Mutating a minibinder against D,D-heptose 1,7-bisphosphate phosphatase

The target was bacterial D,D-heptose 1,7-bisphosphate phosphatase: MSRAAFLDRDGTINEDVGHIIDPGMFQLIPEAVDAMKDLREAGFILPLITNQAGVAHGLMTEQHLKKVLTRFESILKEEGTYLDGVYYCPHHPEEGIGAYKRECDCRKPGSEMLTRAADNLGINLSVSYMIGDHWTDVQAGIAAGCKAIMLRTGHGPQEIAKLSEDELSKAAFVAEDLRQAADWILDQEV

The starting binder had 65 residues: MKFYPLSEEQIEELEAYIDRVYEEKGGDRLAANAEVDKGIDALPEGLQDAAYAFKTYYFENLDKR

This is the structural model for those sequences.
């Protein structure tokens, strides 16, 4: 079974600029691609795990979101890396419209996207990491049986400011960015 | 400008199209979104990203109209 570094998208790999509906809006965070390359060279699988409430709010269709995600994967490939799978949640229990208004297990802090990726890709969650800039990323990772790393990119500073010291200590590491998170992970593997 | 490379005239035409579809679908945002996507997919490829961006802007600001 493989190890994974599960990645959030916005605020983790690319700058968080709100709903990204046009692939031209993607701005990669400095050294994020290099971090991904180093994790991959060390043998980590890199699935993407993203909440996409824009679908739930009726701002974009799943078909449109899939086009945006495909273009995101192309941008990463042009930069010399790739994702091993893309998993998204289109639901919101309170703000969703129609079929997208529902309680689900996939919306982070739920862990379903991580466990589904693990089943699909043969991942051992107990030796894997979840990396993101929202506390719900850390919670989803822990709920799936991963170690979790909180980032200070994107929404990280605002999220961390709301946490007690005891809450924040549940994260295995708090990193300045994905580069630092990758360095810390690779240092654990020695 | 905000939705380059769509012209101001093209934005007005797209807005009117979305208005019509939204009304025809009885204010069903999901149904209107899906139908508008079909129209956007028929546009020249170079305009589609901007048209999708405008559609999302349209629905994001719908409650203000």
């Amino acid at each position: 079974m493989s190890r994974a570094a599960f990645l959030d998208r916005d605020g983790t790999i690319n700058e968080d600029v709100g709903h990204i509906i046009d692939p031209g809006m993607f701005q990669l965070i400095p050294e994020a691609v290099d971090a991904m390359k180093d994790l991959r060279e060390a043998g980590f699988i890199l699935p993407l795990i993203t909440n996409q409430a824009g679908v739930a709010h009726g701002l974009m269709t799943e078909q449109h979101l899939k086009k945006v995600l495909t273009r995101f994967e192309s941008i990463l490939k042009e930069e010399g890396t790739y994702l091993d799978g893309v998993y998204y949640c289109p639901h919101h229990p309170e703000e969703g419209i129609g079929a997208y208004k529902r309680e689900c297990d996939c919306r982070k802090p739920g862990s379903e996207m991580l466990t589904r990726a693990a089943d699909n890709l043969g991942i051992n969650l107990s030796v894997s990491y979840m990396i993101g800039d929202h506390w719900t990323d850390v919670q989803a990772g822990i709920a799936a049986g991963c170690k979790a790393i909180m980032l200070r990119t994107g929404h990280g500073p605002q999220e961390i400011a709301k946490l007690s010291e005891d809450e924040l200590s549940k994260a295995a590491f708090v990193a300045e960015d994905l580069r630092q998170a990758a360095d810390w992970i690779l240092d654990q593997e020695v | 400008m905000k939705f380059y490379p769509l012209s101001e005239e093209q934005i007005e035409e797209l807005e009117a199209y979305i208005d019509r579809v939204y009304e025809e679908k009885g204010g069903d945002r999901l149904a209107a979104n899906a139908e508008v996507d079909k129209g956007i997919d028929a546009l020249p490829e170079g305009l589609q990203d901007a048209a999708y961006a405008f559609k999302t802007y349209y629905f994001e600001n719908l409650d203000k109209r």

The site combined a helical face of the target, carrying Gln63, His64, Lys67 and Arg71, with the stretch from His57 to Thr61 and two loop patches, one at Ile21 and Asp22, the other from Ile97 to Tyr100. The binder's second helix reached from Ile97 and Tyr100 past Gly58 and Thr61 to Gln63 and Lys67. Its third helix lay against target Ile21, Leu59 and the helical face.

All structures and outcomes here came from computation, and none was checked by experiment. Each candidate was made from, and compared with, the best design so far, called the parent sequence.

1. With phenylalanine in place of binder Arg29, alanine in place of Tyr52 and arginine in place of Lys55, predicted binding was far weaker. Arg29 had hydrogen-bonded to the backbone of target His57 and rested against Gly58 and Ile97. Tyr52 had leaned on target His64 and hydrogen-bonded to Lys67, while Lys55 only grazed the surface. The candidate could not be placed reliably on the target, and no single mutation could be blamed.

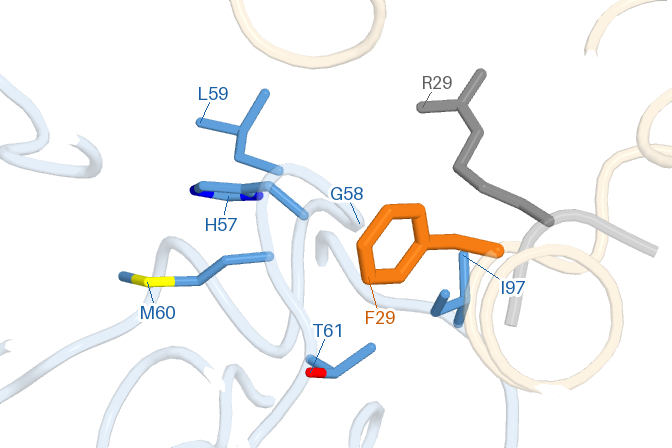
Phenylalanine (new, orange) in place of binder Arg29 (old, gray), with target residues including His57, Gly58 and Ile97 in blue. Each close-up shows one of several predicted models, with close polar atoms joined by dashes; a bond that most other predictions lack is treated as absent in the text.

2. Methionine in place of binder Arg29, tyrosine in place of Leu30 and valine in place of Ala53 were expected to reduce affinity sharply. Beside Arg29, Leu30 had made nonpolar contact with target Ile97 and Tyr100, and Ala53 had sat against target Ile21. A lost hydrogen bond or added bulk might have been responsible, but no dependable complex emerged to show which.

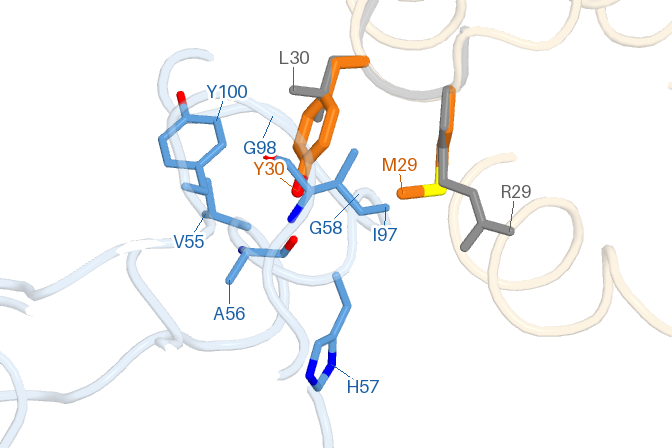
Tyrosine in place of binder Leu30 and methionine in place of Arg29, overlaid on the parent's pose near target His57, Ile97 and Tyr100.

3. Leucine in place of binder Arg29, on its own, was predicted to be severely damaging. The binding geometry became uncertain. Leucine can supply nonpolar contact, but it lacks arginine's reach and its side chain cannot hydrogen-bond to the backbone of target His57. The same bond was unavailable to phenylalanine and methionine, which suggested that it helped anchor the binder.

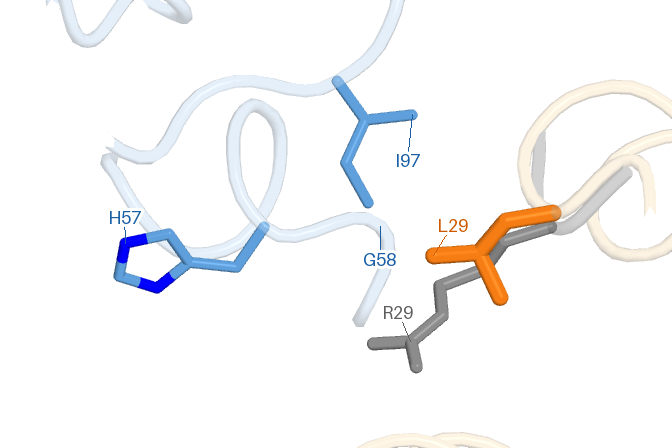
Leucine in place of binder Arg29, overlaid on the parent's pose beside target His57, Gly58 and Ile97.

4. This candidate had methionine in place of binder Leu30, leucine in place of Tyr52 and alanine in place of Thr56, and the modelled interaction got much weaker. Thr56 had touched target Ile21 and Leu59 and hydrogen-bonded to the Leu59 backbone. Leucine at 52 also lacked the hydroxyl that had reached target Lys67. With three contact points altered and no trustworthy arrangement, the cause stayed open.

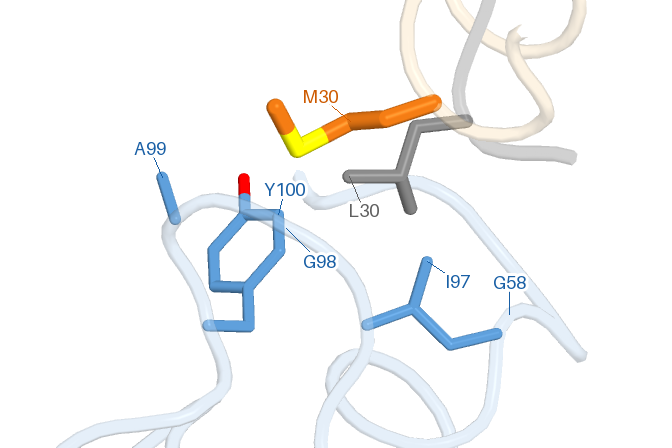
Methionine in place of binder Leu30, near target Gly58 and Ile97 through Tyr100.

5. Leucine in place of binder Asn33 and isoleucine in place of Asp49 were predicted to be harmful. Leu33 lay against target Gly58 without asparagine's hydrogen bond to its backbone. Ile49 touched target Asp22, removing a close pair of negative charges but giving up the salt bridge to target Arg71. The lost polar interactions probably outweighed that relief.

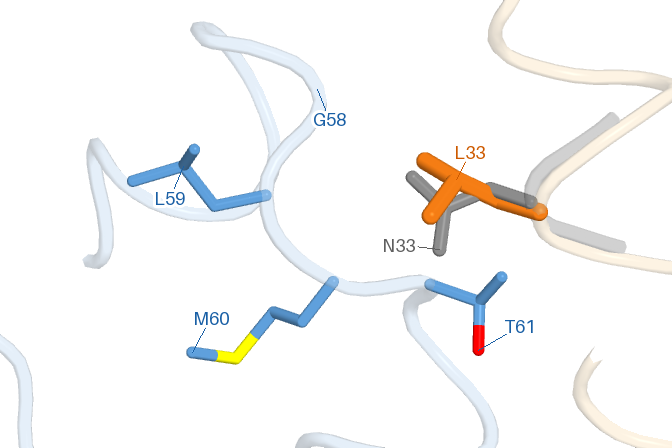
Leucine in place of binder Asn33, beside target Gly58 through Thr61.

6. With glycine in place of binder Thr56 and leucine in place of Glu60, predicted binding was stronger. Gly56 only brushed target Ile21 and Leu59, and the hydrogen bond to the Leu59 backbone was gone. Target Lys67 also lost its salt bridge with binder Asp41 and its hydrogen bond with Tyr52, which now rested against it. Leu60, however, met target Leu59 with a nonpolar side chain where a charged one had been. That match may have paid for the losses, though neither mutation was tried alone. This candidate became the parent sequence.

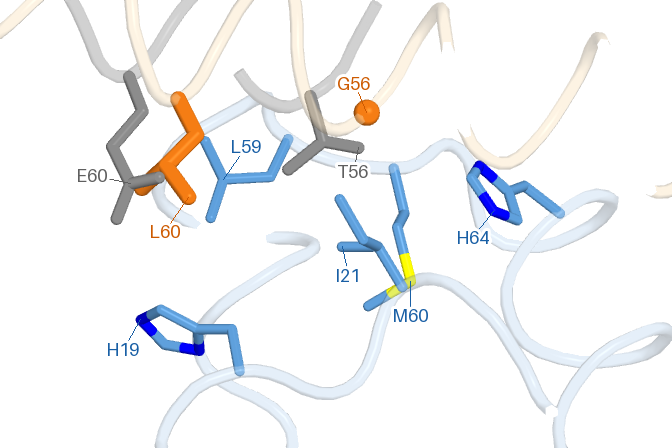
Glycine in place of binder Thr56 and leucine in place of Glu60, near target Ile21, Leu59 and His64.

7. Serine in place of binder Asn33, aspartate in place of Gly46 and tyrosine in place of Phe59 were expected to reduce affinity greatly. Asn33 had bonded to the backbone of target Gly58 and touched Thr61, Phe59 had contacted target Leu59, and Gly46 had no consistent partner. Serine may have been too short to keep the bond, but without a credible complex this remained a guess.

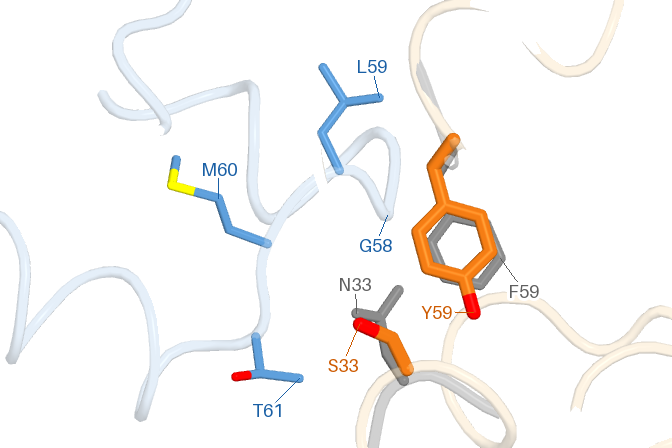
Serine in place of binder Asn33 and tyrosine in place of Phe59, with target Gly58 through Thr61.

8. With arginine alone in place of binder Lys55, the modelled interaction got stronger. Lysine had skimmed target Thr61 and His64, and arginine did likewise while also grazing Leu59. Binder Asn33 meanwhile lost its packing against Thr61. These contacts did not explain the gain. The mutation, earlier part of candidate 1, joined the parent sequence.

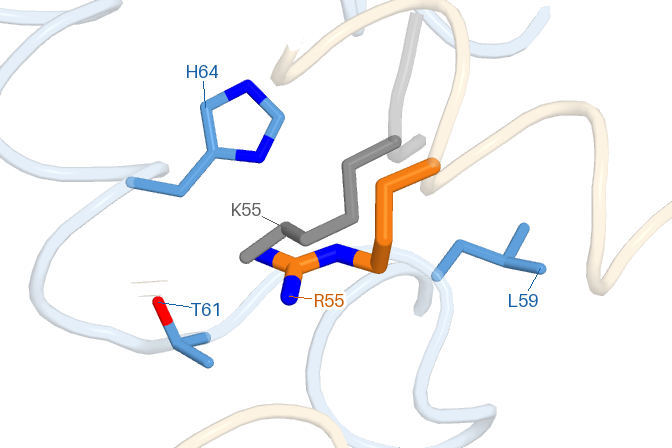
Arginine in place of binder Lys55, near target Leu59, Thr61 and His64.

9. Alanine in place of binder Leu30 and isoleucine in place of Phe59 were predicted to be very harmful. Leu30 had nestled against target Ile97, Gly98 and Tyr100, whereas Phe59 by now made only glancing contact with Gly58 and Leu59. No reliable placement was found. Stripping nonpolar surface from position 30 was a plausible cause, although the other mutation could have contributed.

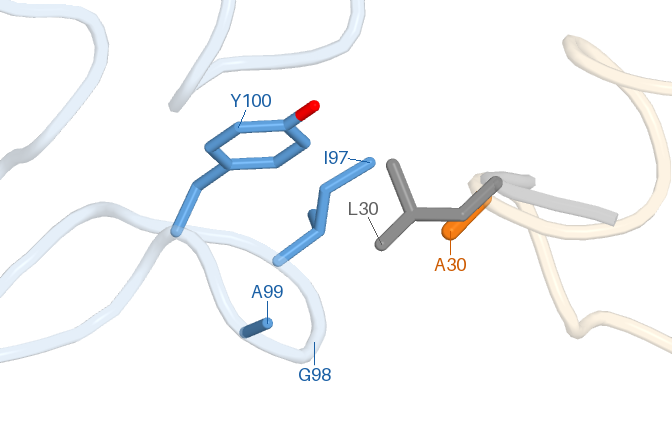
Alanine in place of binder Leu30, beside target Ile97 through Tyr100.

10. Lysine in place of binder Ala53 made predicted binding far weaker. Alanine had sat against target Asp22. Lysine touched both Ile21 and Asp22 but formed no salt bridge with the acid, and binder Tyr52 lost a hydrogen bond it had been making to target Gln63. The long side chain may have disturbed a close fit.

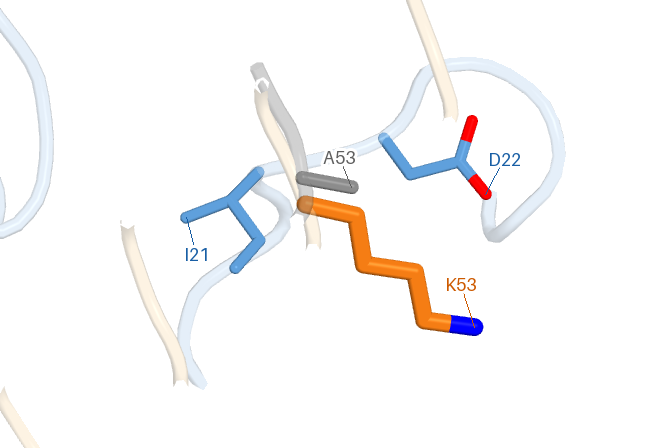
Lysine in place of binder Ala53, with target Ile21 and Asp22.

11. Glutamate in place of binder Lys2 and leucine in place of Ala34 were predicted to be tolerated, with essentially no change. Position 2, in a loop, had no lasting target contact with either charge. Position 34 scarcely reached target Thr61 before or after. The parent sequence was kept.

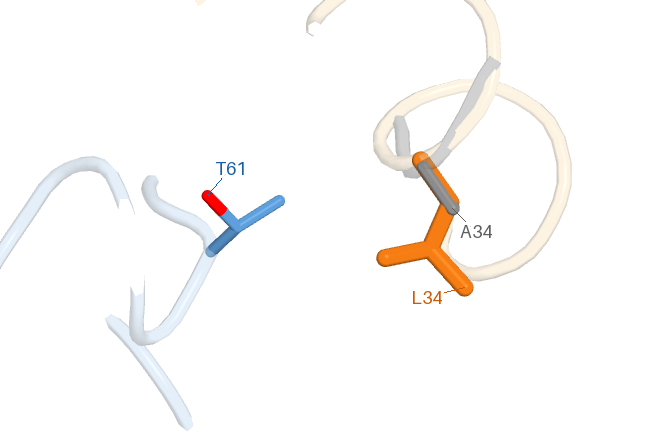
Leucine in place of binder Ala34, near target Thr61.

12. Leucine in place of binder Ala34, now by itself, left predicted binding about the same. Contact with target Thr61 stayed marginal, suggesting that this position had room for a larger side chain but little for it to grip. The mutation was not carried forward.

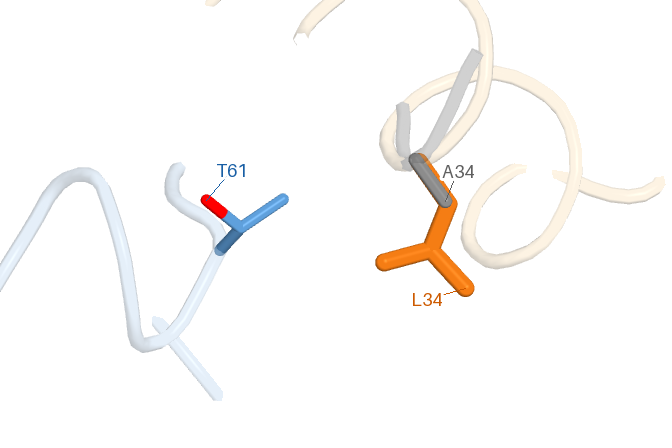
Target Thr61 alongside leucine in place of binder Ala34.

13. With methionine in place of binder Leu30 and leucine in place of Asn33, the modelled interaction got much weaker. Leu30 had fitted against target Ile97, Gly98 and Tyr100, and Asn33 had held the Gly58 backbone. The new pair gave no convincing complex. Since Leu33 had still allowed one in candidate 5, the more flexible methionine may have added to the cost of the missing hydrogen bond, though the parent sequences differed.

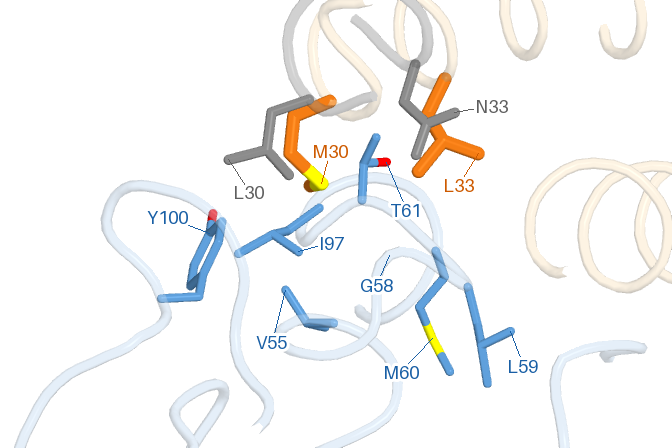
Methionine in place of binder Leu30 and leucine in place of Asn33, near target Gly58, Thr61, Ile97 and Tyr100.

14. Phenylalanine in place of binder Arg55 was predicted to be highly damaging. Arginine had made only light contact with target Leu59, Thr61 and His64, yet the candidate had no well-defined position on the target. This spot seemed to prefer a flexible, positive side chain to an aromatic ring, for reasons the contacts did not reveal.

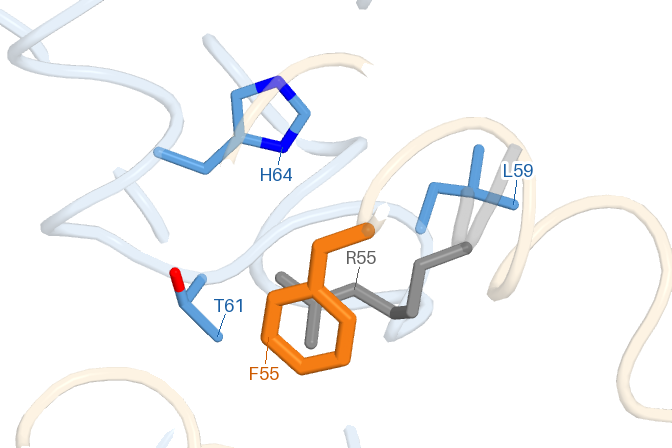
Phenylalanine in place of binder Arg55, near target Leu59, Thr61 and His64.

15. Glutamate in place of binder Lys2, aspartate in place of Gly46 and valine in place of Ala51 were expected to enhance affinity. None of these positions consistently touched the target before or after. Elsewhere, binder Asn33 regained its packing against target Thr61, and binder Tyr57 settled against target Ile21. The effect was presumably indirect and could not be assigned to one mutation. All three were kept.

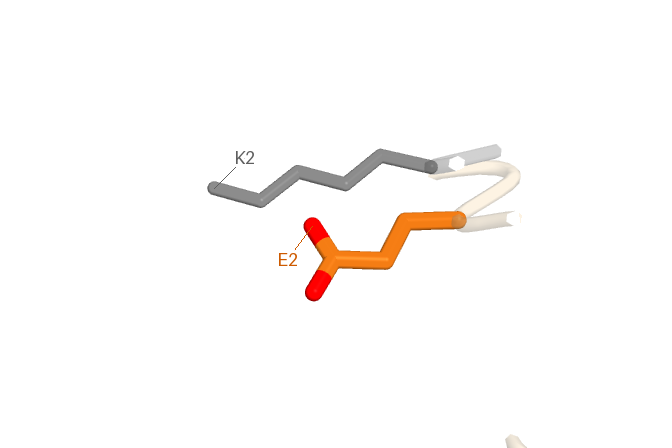
Glutamate in place of binder Lys2, with no target residue close enough to be drawn.

Candidate 15 was the best overall, with far stronger predicted binding than the starting design. It carried Glu2, Asp46, Val51, Arg55, Gly56 and Leu60 in this sequence: MEFYPLSEEQIEELEAYIDRVYEEKGGDRLAANAEVDKGIDALPEDLQDAVYAFRGYYFLNLDKR

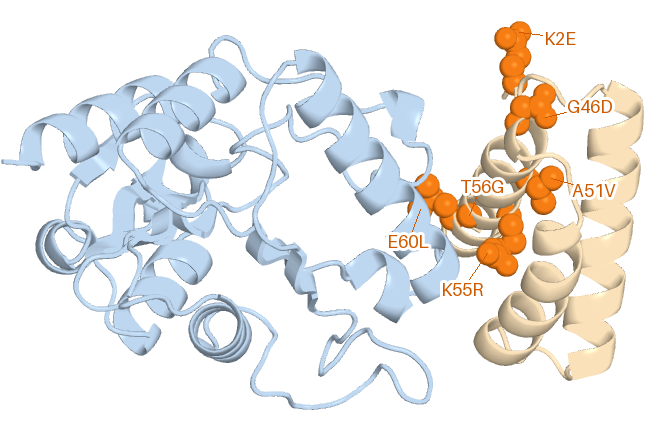
The whole final complex, with the target pale blue, the binder pale orange and the side chains that differ from the start as orange spheres.

So what did this target want? On the binder's second helix, the predictions favored side chains that hydrogen-bond to the target's backbone: Arg29 to His57 and, on less direct evidence, Asn33 to Gly58. They also favored keeping Leu30 against target Ile97 and Tyr100, although it was never mutated alone. Binder Asp37 and Asp41 hydrogen-bonded to target Thr61 and Gln63, respectively, and were never varied.

On the third helix, the favored design set nonpolar Leu60 against target Leu59, together with a tiny Gly56, and aromatic Tyr57 against target Ile21. Binder Tyr52 lay on target His64 and Lys67 while bonding to Gln63, and acidic Asp49 paired with target Arg71. The predictions preferred a small residue at binder position 53 and arginine at 55, and accepted either alanine or leucine at 34. They argued against hydrophobic replacements at 29, lysine at 53 and phenylalanine at 55, and, more tentatively, against replacing Leu30, Asn33, Asp49 or Tyr52.